The target was a winged helix-turn-helix domain-containing protein from Nocardioides.

Target sequence: MWEVQDVRLDPSTRRVWRGADEVVLSRKEFDLVHALISRAGEIVTRDELMRDVWHTSFWSSSKTIDVHLGWVRRKLGDDTRRPTLITTIRGRGLRFEVSAPVHGRASV

Starting antibody Fv, numbered sequentially along each chain: VH: QVQLQQSGAELVKPGASVKISCKASGVTFTDHSINWVKQRPGKGLEWIGQIDPLDDRTNYNGKFKGKATLTADKSSSTAYMQLSSLSSEDSAVYFCARSPVSLGSGIFDYWGQGTSVTVSS VL: DIQMTQTTSSLSASLGDRVTISCRASQDIYNQLNWYQQKPDGTVKLLIYYASDLQSGVPSRFSGSGSGTDYSLTISNLEQEDIATYFCQQRYSTPRTFGGGTKLEIK

Folding the sequences together gives this model.
Amino acid sequence: MWEVQDVRLDPSTRRVWRGADEVVLSRKEFDLVHALISRAGEIVTRDELMRDVWHTSFWSSSKTIDVHLGWVRRKLGDDTRRPTLITTIRGRGLRFEVSAPVHGRASV
Amino acid sequence: QVQLQQSGAELVKPGASVKISCKASGVTFTDHSINWVKQRPGKGLEWIGQIDPLDDRTNYNGKFKGKATLTADKSSSTAYMQLSSLSSEDSAVYFCARSPVSLGSGIFDYWGQGTSVTVSS
Amino acid sequence: DIQMTQTTSSLSASLGDRVTISCRASQDIYNQLNWYQQKPDGTVKLLIYYASDLQSGVPSRFSGSGSGTDYSLTISNLEQEDIATYFCQQRYSTPRTFGGGTKLEIK
């Protein structure tokens, strides 16, 4: 069982929760969240995700990752513009955040 | 080719600190994380932690929090590990190892030669 | 922490033999398992990652297998240069953890 922020994921039952609410993920969406939350706080590369979730070392595009990330963010209630759960690290990969990033308040 | 060259053996007193270096060559320093591993005779291998030199983000084995401090210097392509408050249990060979972006975190494709640390009273 | 167990601490075999080294994880690690070779001089090399993927430059007589909690490294047609200690390591979670090692000797 993984628990990071208010997300819980049980790999043995393939069940996921955001707070008290169970979230139903597709097989690939679950595998994506699983690969990220099990390495929370670390950058997981697009190559790693294609291997771990799509089981391929040969790929010309990782757009399927971005599509599934979009679906995962909506289902987990993560903000696609200012995410607090799963962030994109440009040029490197994705990271499940161990704590929500503090977004600066607009001042004056 | 990729090489990780570590600093030489250290003989230190209990309670002191030591800083071990790991210089990477033949690779872009920011295209991998640097990991540190402890080996005591007959005790196997223990992962200490990692540092990503792109943003200096670290992740430590909780057993080594407060014992080890990981830093990196991009300009010299060198990672460092400082061990503090040394005791006899810290006597070991310490390796650096890289996890390249292409393979992923926690996969150590190239290792340094090891640095022996001996803590003597 | 995930415990990695190599129950065989040393192994003796003849040149040309096929040997298998076992590794068990304390929980499912979803094939996130690597194998390393440490030569007598202390140098360490990656052999296998993702349980079965052969690292570039490693001879094809090395192979990895397993899933769940049980994993194996197989060396076919044993050669003199294969005298070493072999460690499994999980990358599923932090802290990364290693098996206790299996020392291979050629009789």

Nothing was measured in a lab: every structure and outcome here was a computer model's prediction.

The first trial was VH V101G, in CDR-H3, where Val101 only grazed the target's Thr45 and Arg92. With this substitution, the binder was predicted to bind far less avidly, so the starting design remained the template, the best design so far. The variant could not be placed reliably on the target. Such light contacts hardly explained the loss, though a flexible glycine may have loosened the loop.

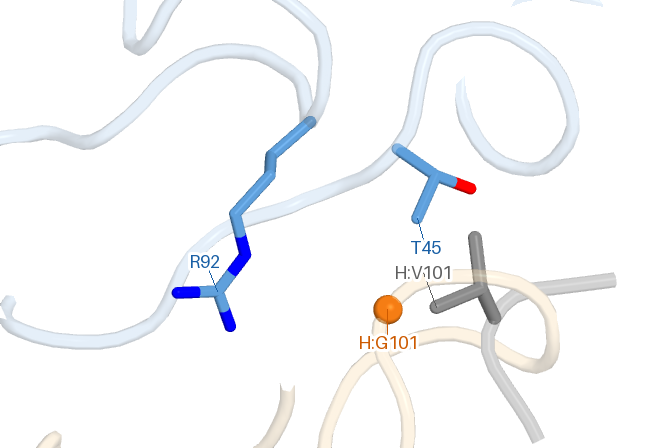
VH V101G is shown with the old side chain in gray, the new residue in orange, and target Thr45 and Arg92 in blue. In every panel, a dashed line is a polar contact in that particular model; the description keeps to bonds found in a majority of the models.

The second trial, VL R91F, replaced a CDR-L3 arginine that formed a salt bridge with target Glu48 while lying near the like-charged target Arg39. The substitution rendered the modelled binder far less potent at binding than the template. No dependable binding arrangement emerged. Losing the bridge probably cost more than any relief from repulsion could repay.

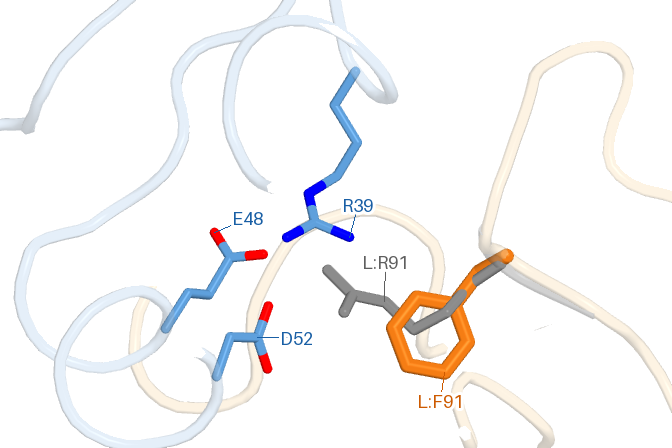
VL R91F is overlaid on the template's pose, with target Arg39, Glu48 and Asp52.

In the third trial, VH S105E changed a CDR-H3 serine that was hydrogen-bonded to target Glu42. Per the model, it probably impaired recognition severely, and the binder's position became uncertain. A serine hydroxyl can donate a hydrogen bond to a carboxylate, whereas the longer, negative glutamate would likely have repelled it.

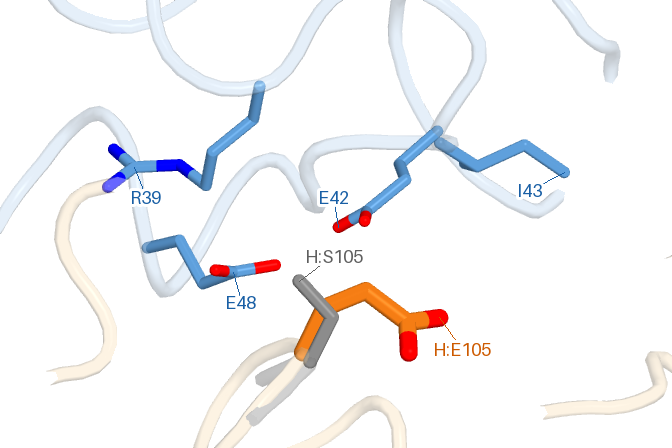
VH S105E is overlaid on the template's pose, with target Arg39, Glu42, Ile43 and Glu48.

The fourth trial combined VH L103F + VL S93H. Leu103, in CDR-H3, brushed target Glu48, and Ser93, in CDR-L3, rested against target Trp2. The pair appeared to impair predicted binding greatly and yielded no trustworthy complex. Either new ring might have crowded the interface, but their effects could not be separated.

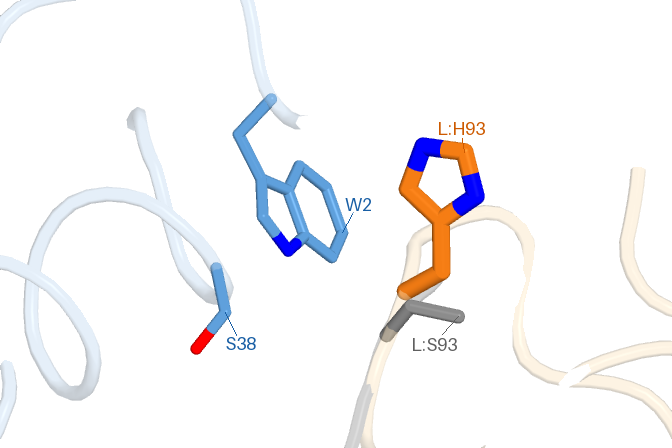
VL S93H is shown with target Trp2 and Ser38.

The fifth trial, VL Y30W, enlarged a CDR-L1 aromatic that lay against target Pro11 and His34. The prediction marked it as roughly affinity-neutral, and the template was kept. Tryptophan covered the same residues, while VH Arg57 came to rest on target Arg95. This patch seemed to accept either aromatic face without rewarding the larger one.

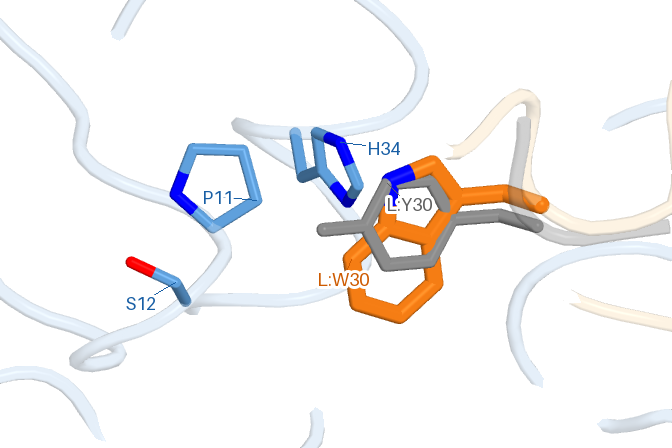
VL Y30W is shown with target Pro11, Ser12 and His34.

The sixth trial was VH L54Y + VL R96M. Leu54, in CDR-H2, leaned on target Arg92, and Arg96, in CDR-L3, formed a salt bridge with target Glu42. With both substitutions, the binder was expected to bind far less avidly, and the model found no convincing placement for it. Neutral methionine could not have kept the bridge, which was a plausible cause, although the bulkier tyrosine may also have contributed.

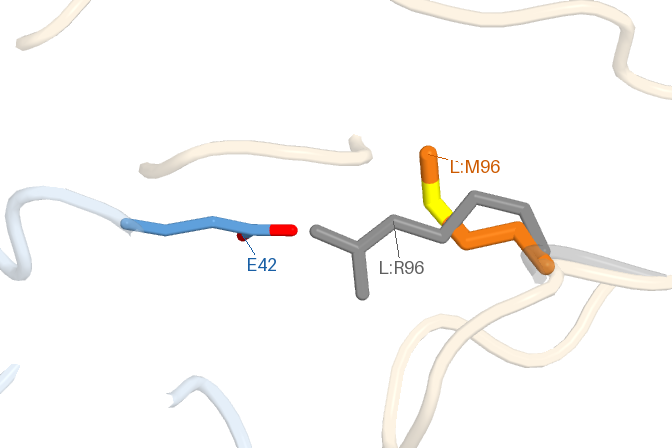
VL R96M is overlaid on the template's pose, with target Glu42.

The seventh trial, VH L54I + VL Y50F, changed the same leucine beside target Arg92 and a CDR-L2 tyrosine lying against target Arg51. In the prediction, the pair left the binder far less potent at binding than the template. There was no reliable complex to inspect. One substitution moved a side-chain branch and the other removed a hydroxyl, and this trial alone could not show which mattered.

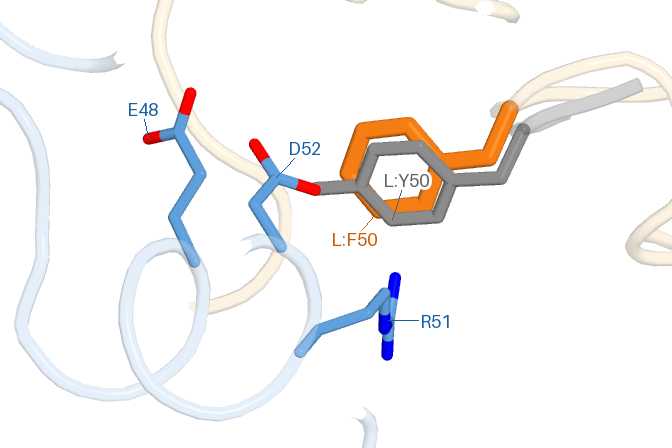
VL Y50F is shown with target Glu48, Arg51 and Asp52.

In the eighth trial, VH Q50R replaced a CDR-H2 glutamine that scarcely reached target Glu42. According to the model, recognition probably stayed about the same, and the substitution was not kept. Arginine lay against Glu42 and formed a salt bridge with it. VH Ser105 also settled against that glutamate, and VH Val101 against target Arg92. The added contacts brought no clear benefit, perhaps because VL Arg96 already gave the glutamate a positive partner.

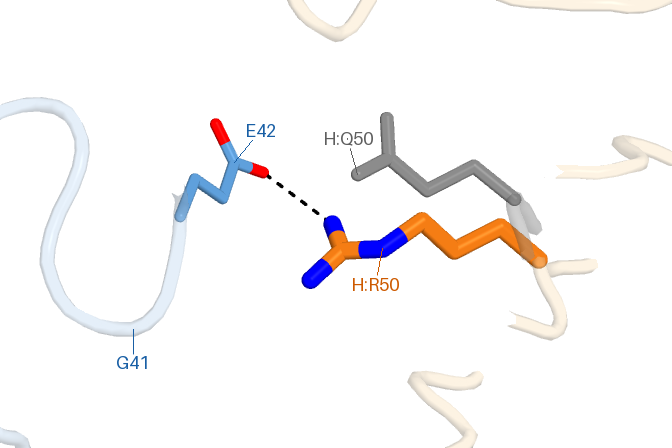
VH Q50R is shown with target Gly41 and Glu42.

The ninth trial, VL R96K, exchanged the CDR-L3 arginine bridged to target Glu42 for lysine. It appeared to improve predicted binding, and the variant became the template. Lysine kept the salt bridge, and packing appeared between VH Arg57 and target Arg95, VH Val101 and target Arg92, and VL Arg91 and target Arg39. Its smaller charged tip may have preserved the pairing while letting the surrounding loops sit closer.

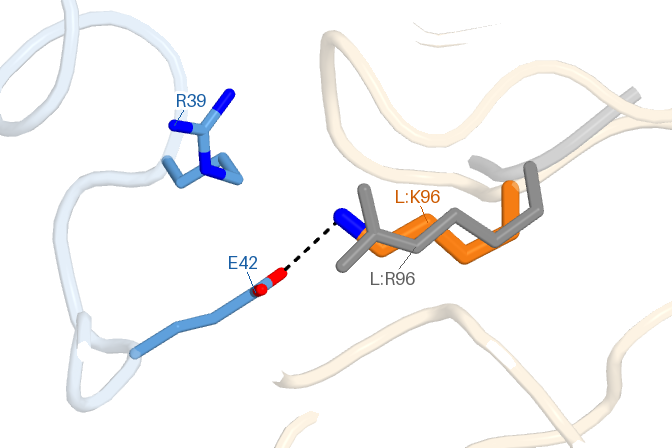
VL R96K is shown with target Arg39 and Glu42.

The tenth trial was VL R91A. In the new template, Arg91 bridged to target Glu48, lay against target Arg39 and was also near the positive target Arg51. The computed verdict was strongly affinity-reducing, and the complex was poorly defined. Since small alanine fared badly just as large phenylalanine had, the missing charge was a likelier explanation than size alone.

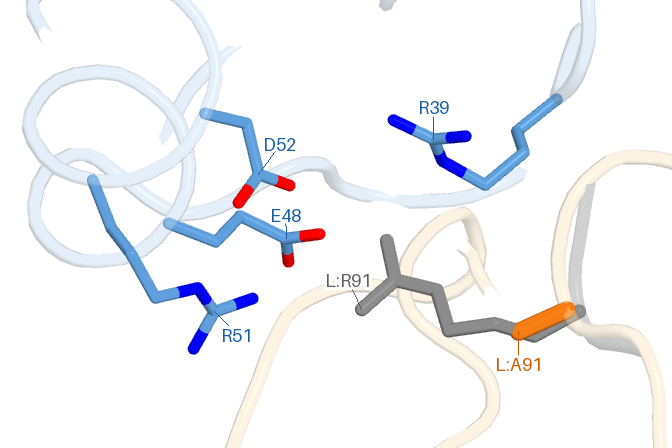
VL R91A is overlaid on the template's pose, with target Arg39, Glu48, Arg51 and Asp52.

The eleventh trial, VL R91K, again replaced the arginine paired with target Glu48. With lysine there, the binder was predicted to bind about as before, and the template stayed. The salt bridge survived, as did the nearness to target Arg39. VH Ser105 gained backbone and side-chain hydrogen bonds to target Glu48, while VL Gln32 switched its hydrogen bond from target Asp52 to target Arg39. Either long, positive side chain apparently sufficed.

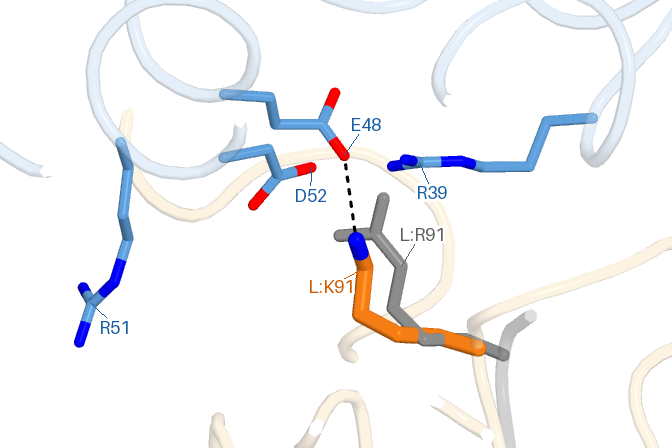
VL R91K is shown with target Arg39, Glu48, Arg51 and Asp52.

In the twelfth trial, VL R91I put a branched hydrocarbon in place of the same partner of target Glu48. This made the modelled binder far less potent at binding than the template, with no credible docking arrangement. Aromatic, small and branched neutral residues had now all fallen short where lysine had held, pointing to the salt bridge as this position's main contribution.

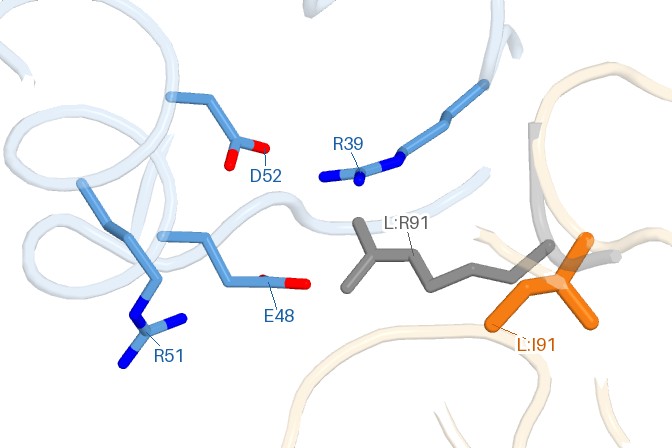
VL R91I is shown with target Arg39, Glu48, Arg51 and Asp52.

The thirteenth trial combined VH D52T + VH I107V. VH Asp52, in CDR-H2, formed a salt bridge with target Arg92, and Ile107, in CDR-H3, made only glancing contact with target Arg51. Per the model, the pair probably impaired recognition greatly, and the binding geometry was left unresolved. The lost negative charge was the more obvious suspect, but a shorter side chain might also have altered CDR-H3.

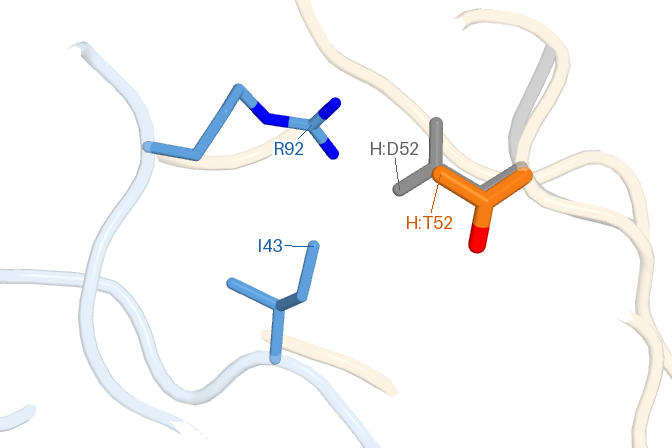
VH D52T is overlaid on the template's pose, with target Ile43 and Arg92.

The fourteenth trial was VL D53Q + VL Y92H. Asp53, in CDR-L2, just reached target Arg51. Tyr92, in CDR-L3, nestled against target Trp2, His34 and Ser38, with hydrogen bonds to the tryptophan and histidine. The pair appeared to impair predicted binding and was dropped. VL Gln53 made no lasting contact. VL His92 still touched target Trp2 and made a backbone hydrogen bond to target Ser38, but lacked tyrosine's side-chain hydrogen bonds. Elsewhere, VH Asn59 gained a hydrogen bond to the backbone of target Ala40. The shorter ring probably filled the site less well, though removing the aspartate's charge could also have mattered.

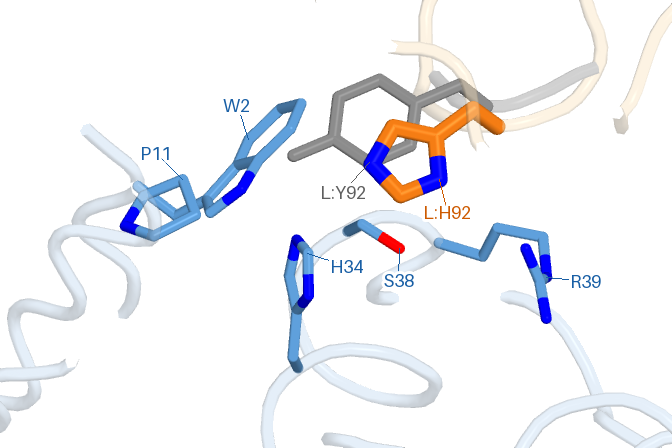
VL Y92H is shown with target Trp2, Pro11, His34, Ser38 and Arg39.

The fifteenth trial made VH L54I alone, at the CDR-H2 leucine resting on target Arg92. The prediction classed it as affinity-enhancing, and it joined VL R96K in the template. Isoleucine still lay against Arg92. VH Asn59 gained a hydrogen bond to the backbone of target Gly41, while target Arg51 picked up packing from VL Tyr50 and a salt bridge from VL Asp53. The altered branching may have subtly reseated the binder. This cast suspicion on VL Y50F in the seventh trial, although the template had changed in between.

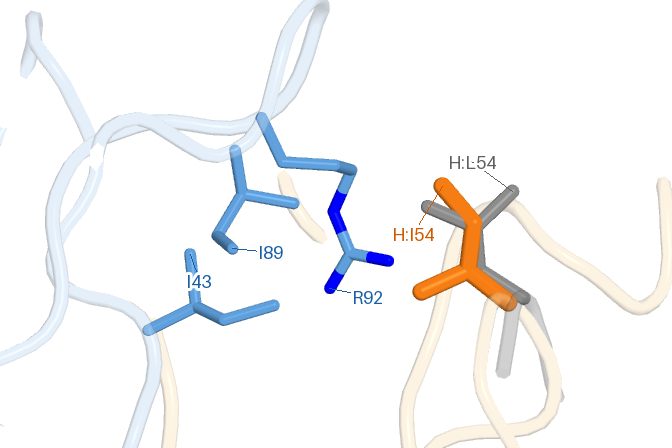
VH L54I is shown with target Ile43, Ile89 and Arg92.

The sixteenth trial combined VH R57V + VL P95N. Arg57, in CDR-H2, bridged to target Glu97 but sat near the like-charged target Arg95. VL Pro95, in CDR-L3, had no consistent contact with the target. With this pair, the binder was predicted to bind far more avidly, and both substitutions were kept. VH Val57 lay against target Arg95, while VL Asn95 still made no stable contact. Its neighbour VL Thr94 gave up a hydrogen bond to target Glu42, but gained a backbone-to-backbone hydrogen bond with target Ser38, packing against target Arg39 and a hydrogen bond to the backbone of target Ala40. Valine may have relieved charge repulsion, and removing proline may have freed CDR-L3 to fit more closely. Neither was tried alone, so neither could take the credit.

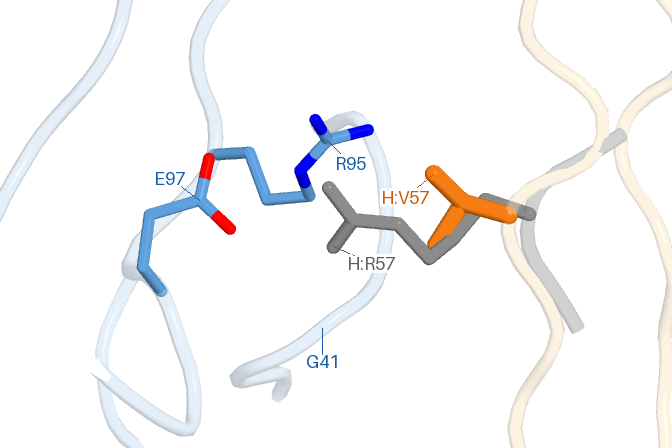
VH R57V is shown with target Gly41, Arg95 and Glu97.

The best design overall carried VH L54I + VH R57V + VL P95N + VL R96K. It was predicted to bind far better than the starting design, and its interface was modelled with confidence.

Final design: VH: QVQLQQSGAELVKPGASVKISCKASGVTFTDHSINWVKQRPGKGLEWIGQIDPIDDVTNYNGKFKGKATLTADKSSSTAYMQLSSLSSEDSAVYFCARSPVSLGSGIFDYWGQGTSVTVSS VL: DIQMTQTTSSLSASLGDRVTISCRASQDIYNQLNWYQQKPDGTVKLLIYYASDLQSGVPSRFSGSGSGTDYSLTISNLEQEDIATYFCQQRYSTNKTFGGGTKLEIK

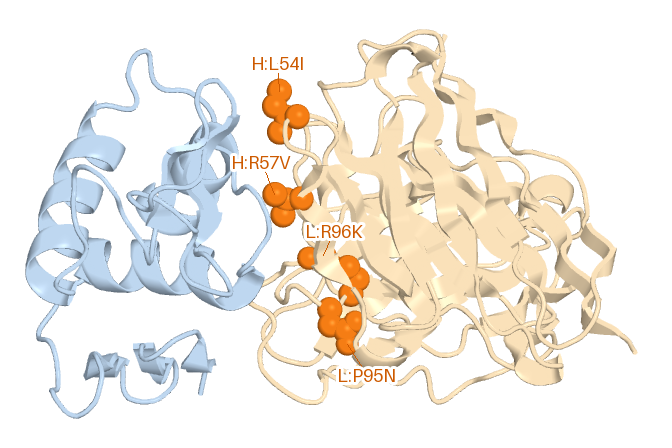
The whole final complex is shown with the target in pale blue, the binder in pale orange, and the side chains that differ from the start as orange spheres.

Taken together, the predictions favored a binder that met this target's charges at specific points. VL position 91 needed a long, positive side chain for target Glu48, with arginine and lysine about equal. VL position 96 paired with target Glu42, and there lysine did better than arginine. The small hydrogen-bond donor VH Ser105 served the same glutamate. Target Arg92 and Arg95 were each met by an acid and by aliphatic packing: VH Asp52, Ile54 and Val101 for the former, and VH Asp55 and Val57 for the latter.

The favored design also kept VL Tyr92 against target Trp2, His34 and Ser38, VL Tyr50 against target Arg51, and an aromatic at VL position 30 beside target His34. VL Thr94 ran along target Ser38 to Ala40, an arrangement that arrived with VH Val57 and VL Asn95 together.

The predictions argued against a neutral residue at VL position 91, glutamate at VH position 105 and glycine at VH position 101. Less directly, because the evidence came from paired substitutions, they discouraged removing the charge at VH position 52 or VL positions 53 and 96, replacing VL Tyr50 or Tyr92, and putting rings at VH positions 54 and 103 or VL position 93. A larger aromatic at VL position 30 or an extra salt bridge from VH position 50 offered no clear predicted gain.